# A minibinder on the surface of Immunity protein 43

The surface that this binder covered on Immunity protein 43, from Gammaproteobacteria, was made mostly of strands and loops, with a short stretch of helix. It exposed several aromatic rings among charged and polar side chains. The binder was a helical protein of 68 residues ending in a short tail. Every structure, contact and outcome described here came from a model's prediction, and none from an experiment.

Target sequence: MKVYIVKPDTSYRFMYPEDEVYDSDFWEFKCNELAGKLPLHFTAYLSDKKEEPIPDIAWIGMSTFAFKEAVAEYMVEILEESGELLPFTVNDEQWYCLNILQKADDALDTEKSEYEYNEGGIKFGLKNIVLKAEKLPATGLFKIKGDNYTSTFCVDDQSTDEGVLGSFFCAVASGKLTGVTFQEVTLV

Starting binder: NQEVLDEAREIAQAIAAEDDRDEILQLLQKLQFLLEDNGMLSSMADVLDELDFGENEDIVKRFKPPRR

The predicted pose of the binder on its target:
């Protein structure tokens, strides 16, 4: 079993939801249900950096990822197990935003993980993340309370067929999908 | 909390001086964590608006919600 942080690939264009959606109290990805609270058919736009390509999986807003329609369909079982897909459009093309509902709040090893502090003792980051493998979900993507649900994690358990089919890492690699990179997390 | 805002401004200045887009993203997430953990996330756009990020404005813009 391995776990990765799913990170945006900064060599690809990012997305912004339209201002009305971005300013709403509902544009917050803290593992709470959002279906029915966002406007139907909301829109987003790409960053101004036109030299960079449009990714298959785009970072949108402050803390989540969006998927082209065909990409979402390709991995729908992984995505819907992990949370809810919220429909939107970019230039009249269908995309889906993932609202992760799967949590692993008890997985953070508070003895081995490190928070970052300034000289005045103000906490401003989770510097070294260590997770307890026994507390992780078997498949899909998840978030943890310990960093205010900021990072997106995925489980990659290639020891079983279910684990392979439920691996976001494997799906991205097999599909040669662009827009994300992976950072391995220490497990205990 | 003036100490929280002072730290936020130091992080924003580090972002403005940084050329590595992956490091800029990490610093922005730290800024978000700092402000959110202290109930001050509404200040994030104001803190970032104090500085010019040049070619990296596209990354920084994602952390400046359009709320007024």
């Amino acid at each position: 079993m391995k776990v990765y942080i799913v990170k945006p690939d900064t060599s690809y264009r990012f997305m912004y939801p339209e201002d009305e959606v971005y300013d709403s109290d509902f544009w917050e990805f803290k593992c709470n249900e959002l279906a029915g609270k966002l406007p139907l058919h909301f829109t987003a736009y790409l960053s101004d950096k036109k030299e960079e390509p449009i990714p298959d999986i785009a970072w949108i807003g402050m803390s989540t990822f969006a998927f082209k329609e065909a990409v979402a369909e390709y991995m729908v079982e992984i995505l819907e197990e992990s949370g809810e897909l919220l429909p939107f459009t970019v230039n009249d093309e269908q995309w889906y935003c993932l609202n992760i509902l799967q949590k692993a709040d008890d997985a953070l090893d508070t003895e081995k993980s490190e928070y970052e502090y300034n000289e005045g003792g103000i906490k401003f980051g989770l510097k070294n993340i260590v997770l307890k493998a026994e507390k992780l979900p078997a498949t899909g993507l998840f978030k943890i309370k310990g960093d205010n649900y900021t990072s997106t994690f995925c489980v990659d358990d290639q020891s079983t067929d279910e684990g392979v089919l439920g691996s976001f890492f494997c799906a991205v690699a097999s599909g040669k999908l662009t827009g994300v990179t992976f950072q391995e997390v220490t497990l205990v | 909390n003036q100490e929280v805002l002072d730290e936020a401004r130091e992080i924003a200045q580090a972002i403005a001086a940084e050329d590595d887009r992956d490091e800029i993203l990490q610093l922005l997430q730290k800024l978000q964590f700092l402000l959110e953990d202290n109930g001050m996330l509404s200040s994030m756009a104001d803190v970032l608006d104090e500085l010019d990020f040049g070619e990296n404005e596209d990354i920084v813009k994602r952390f400046k919600p359009p709320r007024r």

Each variant was made from the parent sequence, meaning the best design up to that point, and replaced it only by ranking higher. All mutations were in the binder.

## Contacts along the helices

The first variant combined Lys61Glu and Arg62Gln in the fourth helix. Lys61 had rested against target Tyr16, while Arg62 had lain across target Phe14, Tyr16, Trp59, Ile60 and Gly61 and made hydrogen bonds there. The predicted affinity of this variant trailed that of the parent. The model could not place the binder with confidence, so there were no new contacts to explain the loss or divide it between the mutations.

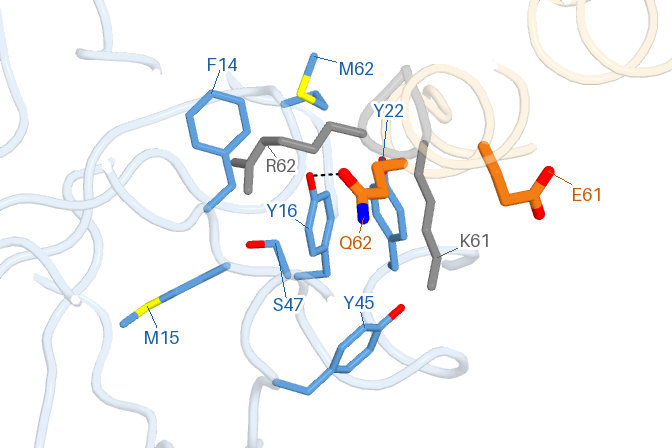
Arg62Gln and Lys61Glu, with old side chains in gray, new ones in orange, and target residues including Phe14, Tyr16 and Tyr22 in blue. These views use one predicted model apiece and draw its polar contacts as dashes; the description keeps to bonds found in a majority of the models.

Lys30Gly came with Glu57Arg. In the second helix, binder Lys30 had formed a salt bridge with target Glu116 and leaned on target Phe124; Glu57, in the fourth, had no lasting contact. Following these mutations, the complex showed impaired binding in the prediction. Its arrangement was again uncertain, but glycine cannot supply a salt bridge and tends to destabilize helices, and either effect may have contributed.

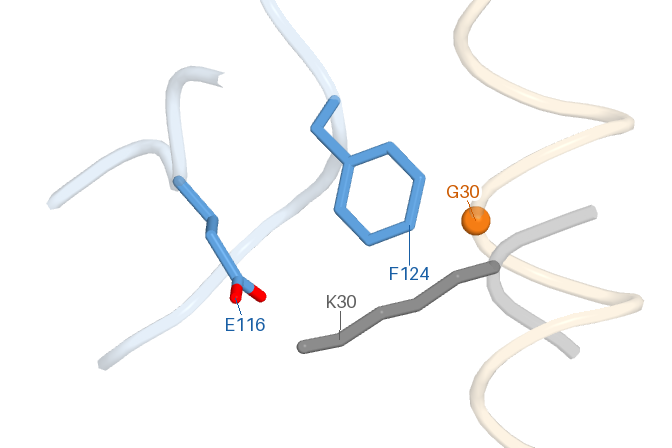
Lys30Gly beside target Glu116 and Phe124.

Glu7Phe and Arg62Phe exchanged two charges for aromatic rings. Glu7, in the first helix, had hydrogen-bonded to target Asn118, and Arg62 had covered the patch around target Trp59. Here predicted binding improved greatly, and the variant became the parent sequence. Phe7 lay against target Asn118 and Phe124, while Phe62 kept the arginine's packing partners and added target Met15. Burying aromatic surface probably helped, although neither ring was tested alone.

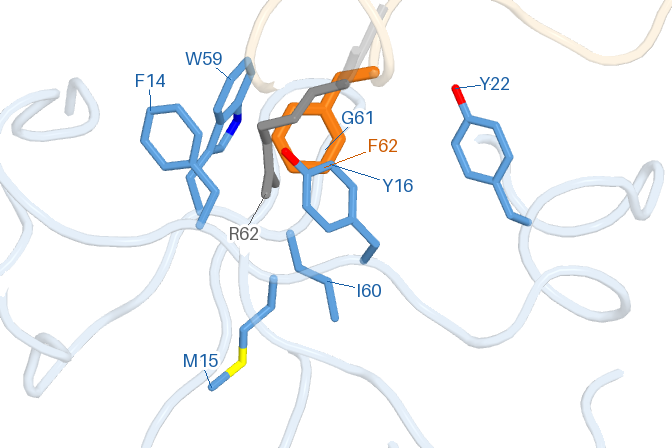
Arg62Phe among target Phe14, Met15, Tyr16, Tyr22 and Trp59.

Next came Lys30Arg, at the salt bridge to target Glu116, and Ile59Leu, where the fourth helix touched target Phe14. Once these were made, the modelled interaction was about as strong as before, and the parent was retained. Arg30 kept both the bridge and the contact with target Phe124, and Leu59 still met Phe14. Preserving charge at one position and hydrophobicity at the other appeared to suffice.

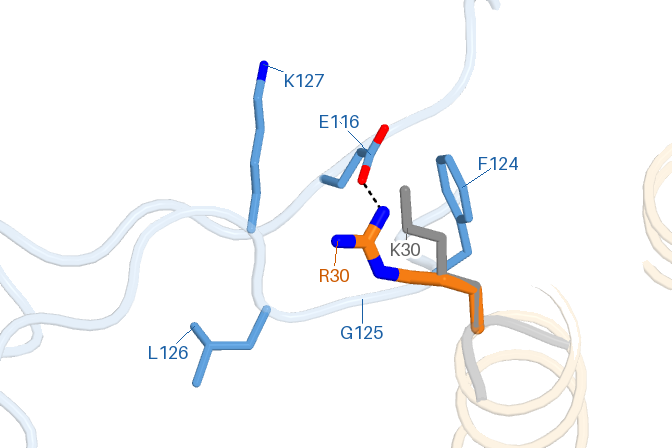
Lys30Arg with target Glu116, Phe124 and their neighbours.

Glu3Asp, Phe62Ala, Lys64Gly and Pro66Ile were made together. Glu3, in the first helix, had touched target Ile122, and Phe62 had covered the aromatic patch. In the tail, the backbone of Lys64 had hydrogen-bonded to target Tyr22, and Pro66 had met target Asp23. The model indicated that the set strengthened the interface, and all four were carried forward.

Ala62 gave up the ring's packing but gained backbone hydrogen bonds to target Trp59 and Met62. Gly64 kept the bond to Tyr22, while Asp3 and Ile66 made little or no contact. A small residue at position 62 may have let the backbone settle closer, though its effect was not isolated.

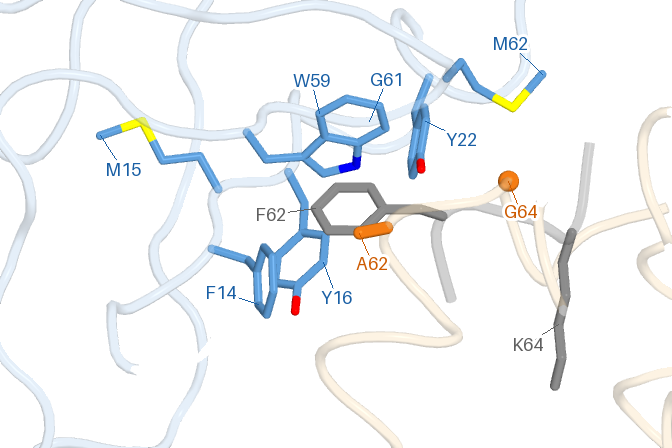
Phe62Ala and Lys64Gly near target Tyr16, Tyr22, Trp59 and Met62.

## The second helix and the loops facing it

Phe33Val and Glu36Gln altered the second helix. Phe33 had contacted target Tyr115, Lys123, Phe124, Gly125 and Asp147, and Glu36 had formed a salt bridge with the target's own Lys30. The computed affinity fell far below that of the parent. Val33 reached only target Thr150, and Gln36 made a hydrogen bond in place of the bridge. Valine was probably too short to span the surface that the ring had covered.

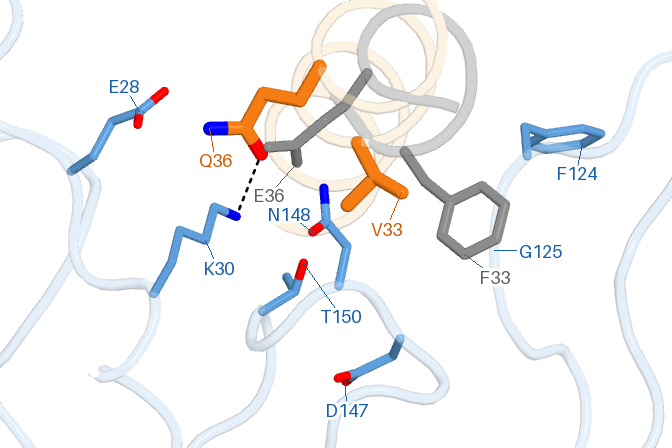
Phe33Val and Glu36Gln with target Lys30, Phe124, Asp147 and Thr150.

Phe33His changed the same ring, this time alongside Gln29Met, at a residue that had only grazed target Thr150. Following these mutations, predicted binding was impaired. Both new side chains touched Thr150, and His33 retained target Gly125 and Asp147 but lost Tyr115, Lys123 and Phe124. A smaller, more polar ring seemed an incomplete substitute for phenylalanine.

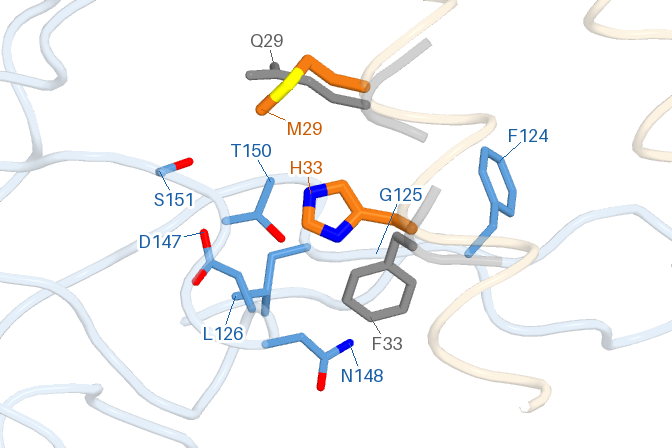
Phe33His and Gln29Met near target Phe124, Gly125, Asp147 and Thr150.

## The tail and the region around target Lys49

Gly64Lys and Pro65Gly changed two tail residues that had met target Tyr22, the first through its backbone and the second by packing. In this case predicted binding held roughly level, and the parent stayed. Both new residues only brushed Tyr22, which suggested that these particular contacts could loosen at little cost.

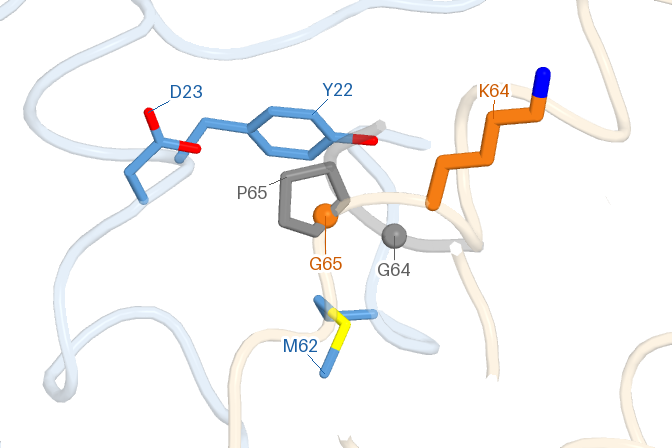
Pro65Gly and Gly64Lys beside target Tyr22, Asp23 and Met62.

Another variant carried Arg21Lys, Ser43Glu, Glu50Gly and Glu55Asp. Arg21, in the second helix, had hydrogen-bonded to target Thr10 near the like charge of target Lys49, to which the backbone of loop residue Glu55 had bonded. Ser43 and Glu50, in the third helix, had no regular partners. With all four made, the modelled interaction was largely preserved, and the parent was kept.

Lys21 held on to Thr10, reached target Tyr12 and Phe14, and formed a salt bridge with target Glu52. Binder positions 22, 55 and 58 lost hydrogen bonds, however, so gains and losses may have cancelled.

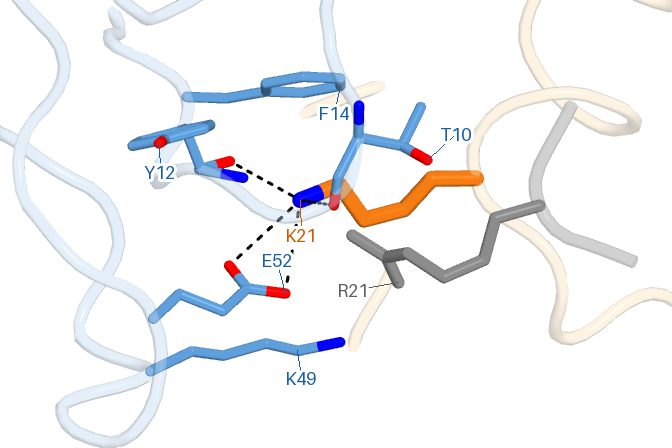
Arg21Lys with target Thr10, Tyr12, Phe14, Lys49 and Glu52.

Asp58Ala and Lys61Ala shortened two side chains in the fourth helix. Asp58 had paired with target Lys49, touched Phe14 and made a backbone hydrogen bond to Tyr16; Lys61 had engaged target Tyr16, Tyr22 and Tyr45. According to the model, the mutations weakened the interface. The binder shifted, leaving Ala58 without a stable contact and Ala61 skimming target residues 47 to 49. The original pair had probably helped to position this helix.

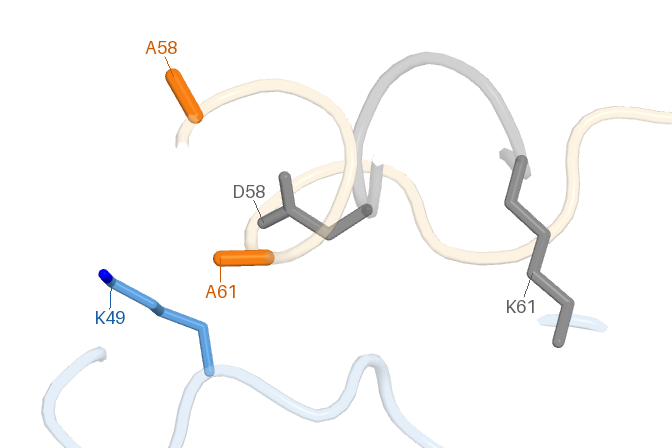
Lys61Ala and Asp58Ala near target Lys49, with the old binder superimposed on the new pose.

Lys61Glu reversed the charge beside those tyrosines, and Gly64Lys replaced the glycine whose backbone had bonded to target Tyr22. The expected affinity was lower than the parent's. Glu61 scarcely reached target Tyr16, and Lys64 made no consistent contact. Since Gly64Lys had already appeared in a roughly neutral variant, position 61 was the likelier cause: lysine offers both a long hydrocarbon stem to lay against rings and a tip that donates hydrogen bonds.

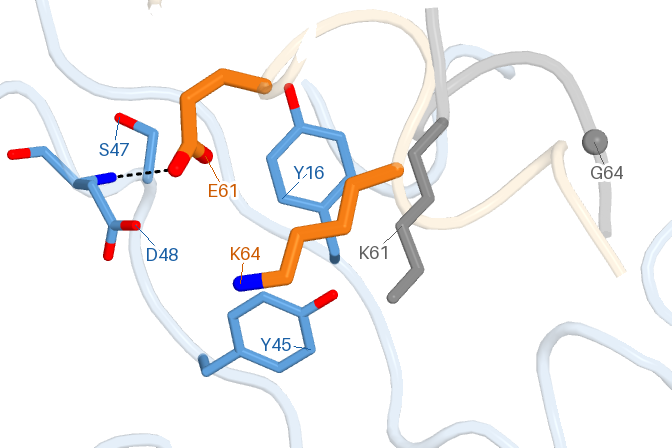
Lys61Glu and Gly64Lys with target Tyr16, Tyr45, Ser47 and Asp48, the old binder overlaid on the new pose.

## The helices facing target Phe14 and Phe124

Leu25Met and Asp37Leu lay toward opposite ends of the second helix. Leu25 had rested on target Pro8, and Asp37 had lightly touched target Lys123 and Asn148. Following these mutations, the complex showed severely impaired binding in the model. Met25 reached target Phe14 and Trp59 as well as Pro8, and Leu37 lay against Lys123. Yet the binder moved, and its Glu55 and Asp58 lost their backbone hydrogen bonds. The added packing may have come at the expense of the overall fit.

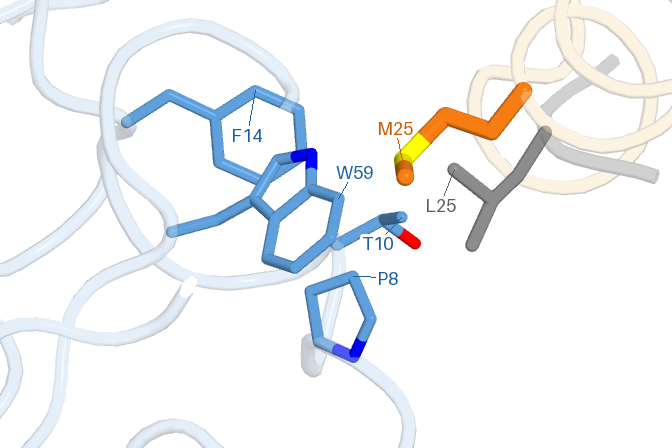
Leu25Met among target Pro8, Thr10, Phe14 and Trp59.

Ile11Leu, Asp22Ser, Phe33Leu and Asp37Ala formed the next variant. Ile11 and Asp37 had made glancing contacts around target Phe124 and Lys123, Asp22 had hydrogen-bonded to target Thr10, and Phe33 had occupied its broad site. The predicted consequence was much worse binding. The binder shifted, Leu33 touched only target Thr150, and the other new residues made little or no contact. The resemblance to Val33 suggested that hydrophobicity alone could not replace the large, flat ring, although the other mutations may have shared the blame.

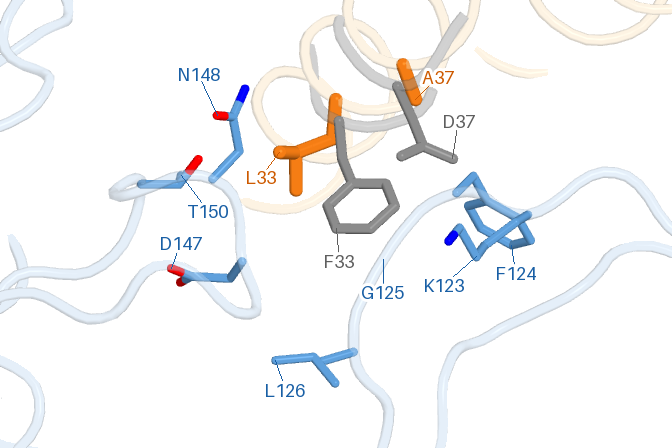
Phe33Leu and Asp37Ala near target Lys123, Phe124, Asp147 and Thr150.

Ile11Arg, at the first helix's faint contact with target Phe124, accompanied Asp58Gly, at the salt bridge to target Lys49. Once these were made, the computed interaction was undermined. Arg11 settled against Phe124, but Gly58 only grazed target Tyr16, and binder Glu55 and Lys61 lost hydrogen bonds to target Lys49 and Tyr45, respectively. As in the alanine variant, removing Asp58 seemed to loosen its neighbours too.

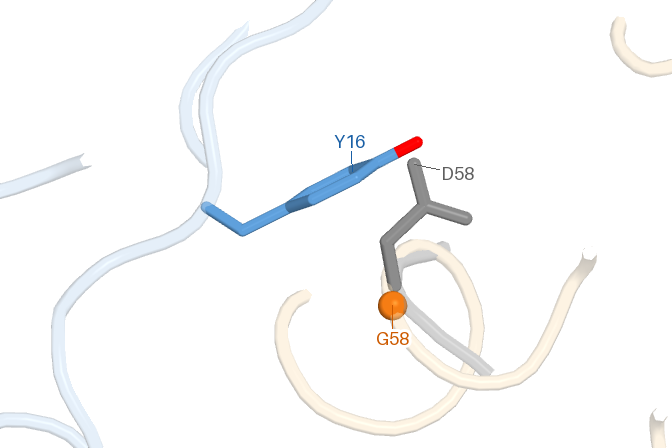
Asp58Gly beside target Tyr16, with the old binder laid onto the new pose.

## Around target Tyr22 and Tyr16

Gly64Lys and Ile66Pro returned two tail positions to their starting residues. Gly64 had bonded through its backbone to target Tyr22, whereas Ile66 had lacked a stable partner. The model indicated a stronger interface, and this variant became the parent sequence. Lys64 kept the backbone bond, and Pro66 lay against Tyr22. Proline restrains a flexible chain and sits well on aromatic rings, which made it a plausible contributor, though it was not tested alone.

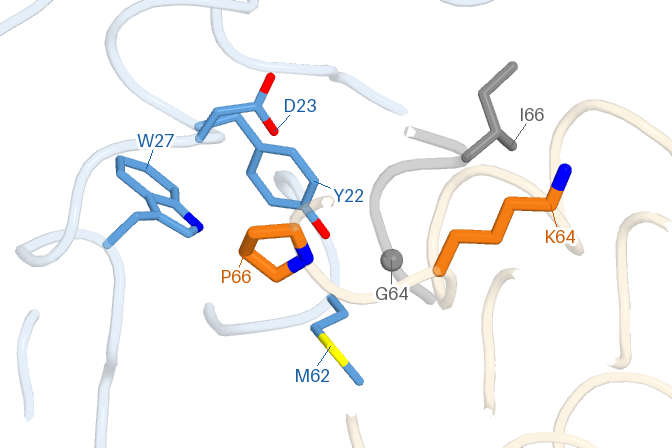
Ile66Pro and Gly64Lys with target Tyr22, Asp23, Trp27 and Met62, the old binder superimposed on the new pose.

Lys61Tyr was paired with Arg67Ile. Lys61 had lain on target Tyr16 and hydrogen-bonded to target Tyr45, while Arg67, in the tail, had just brushed target Asp23. The predicted affinity fell short of the parent's. Tyr61 still touched Tyr16 but lacked the bond to Tyr45, and Ile67 remained marginal. A rigid ring perhaps could not place its polar tip where the flexible lysine had.

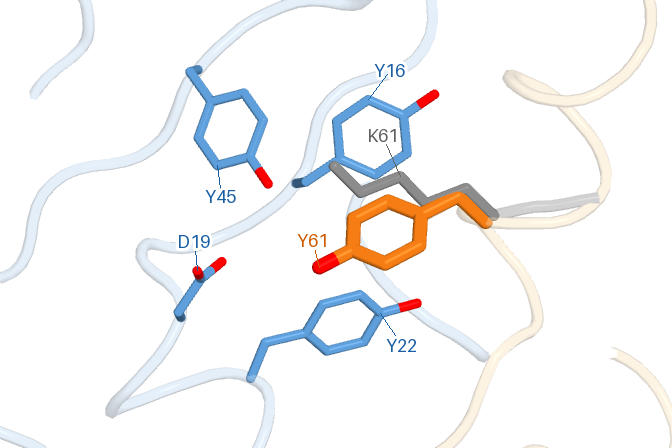
Lys61Tyr with target Tyr16, Asp19, Tyr22 and Tyr45.

## The interface as a whole

The best design overall was the variant that introduced Gly64Lys with Ile66Pro, and its predicted binding ranked far above that of the starting binder. With the tail restored, it differed from the start only by Glu3Asp, Glu7Phe and Arg62Ala.

Final binder: NQDVLDFAREIAQAIAAEDDRDEILQLLQKLQFLLEDNGMLSSMADVLDELDFGENEDIVKAFKPPRR

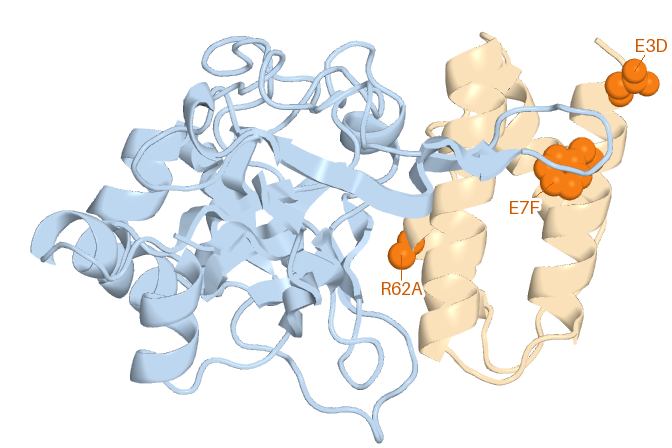
The whole final complex, with the target in pale blue, the binder in pale orange and the side chains that differ from the start as orange spheres.

Around target Phe124, the predictions favored phenylalanine at binder positions 7 and 33, with lysine or arginine at 30 to pair with target Glu116. Along the fourth helix, they favored Asp58 facing target Lys49, an aliphatic residue at 59 against target Phe14, and Lys61 reaching target Tyr16 and Tyr45. The best design also had a small residue at 62, whose backbone bonded to target Trp59, and a proline at 66 against target Tyr22.

The predictions disfavored smaller residues at 33, glycine at 30, trimming Asp58, and every replacement tried for Lys61. They also disfavored methionine at 25 with leucine at 37, which added local packing but displaced the binder. Because mutations always came in groups, these preferences were best supported at positions 33, 58 and 61, where different substitutions pointed the same way.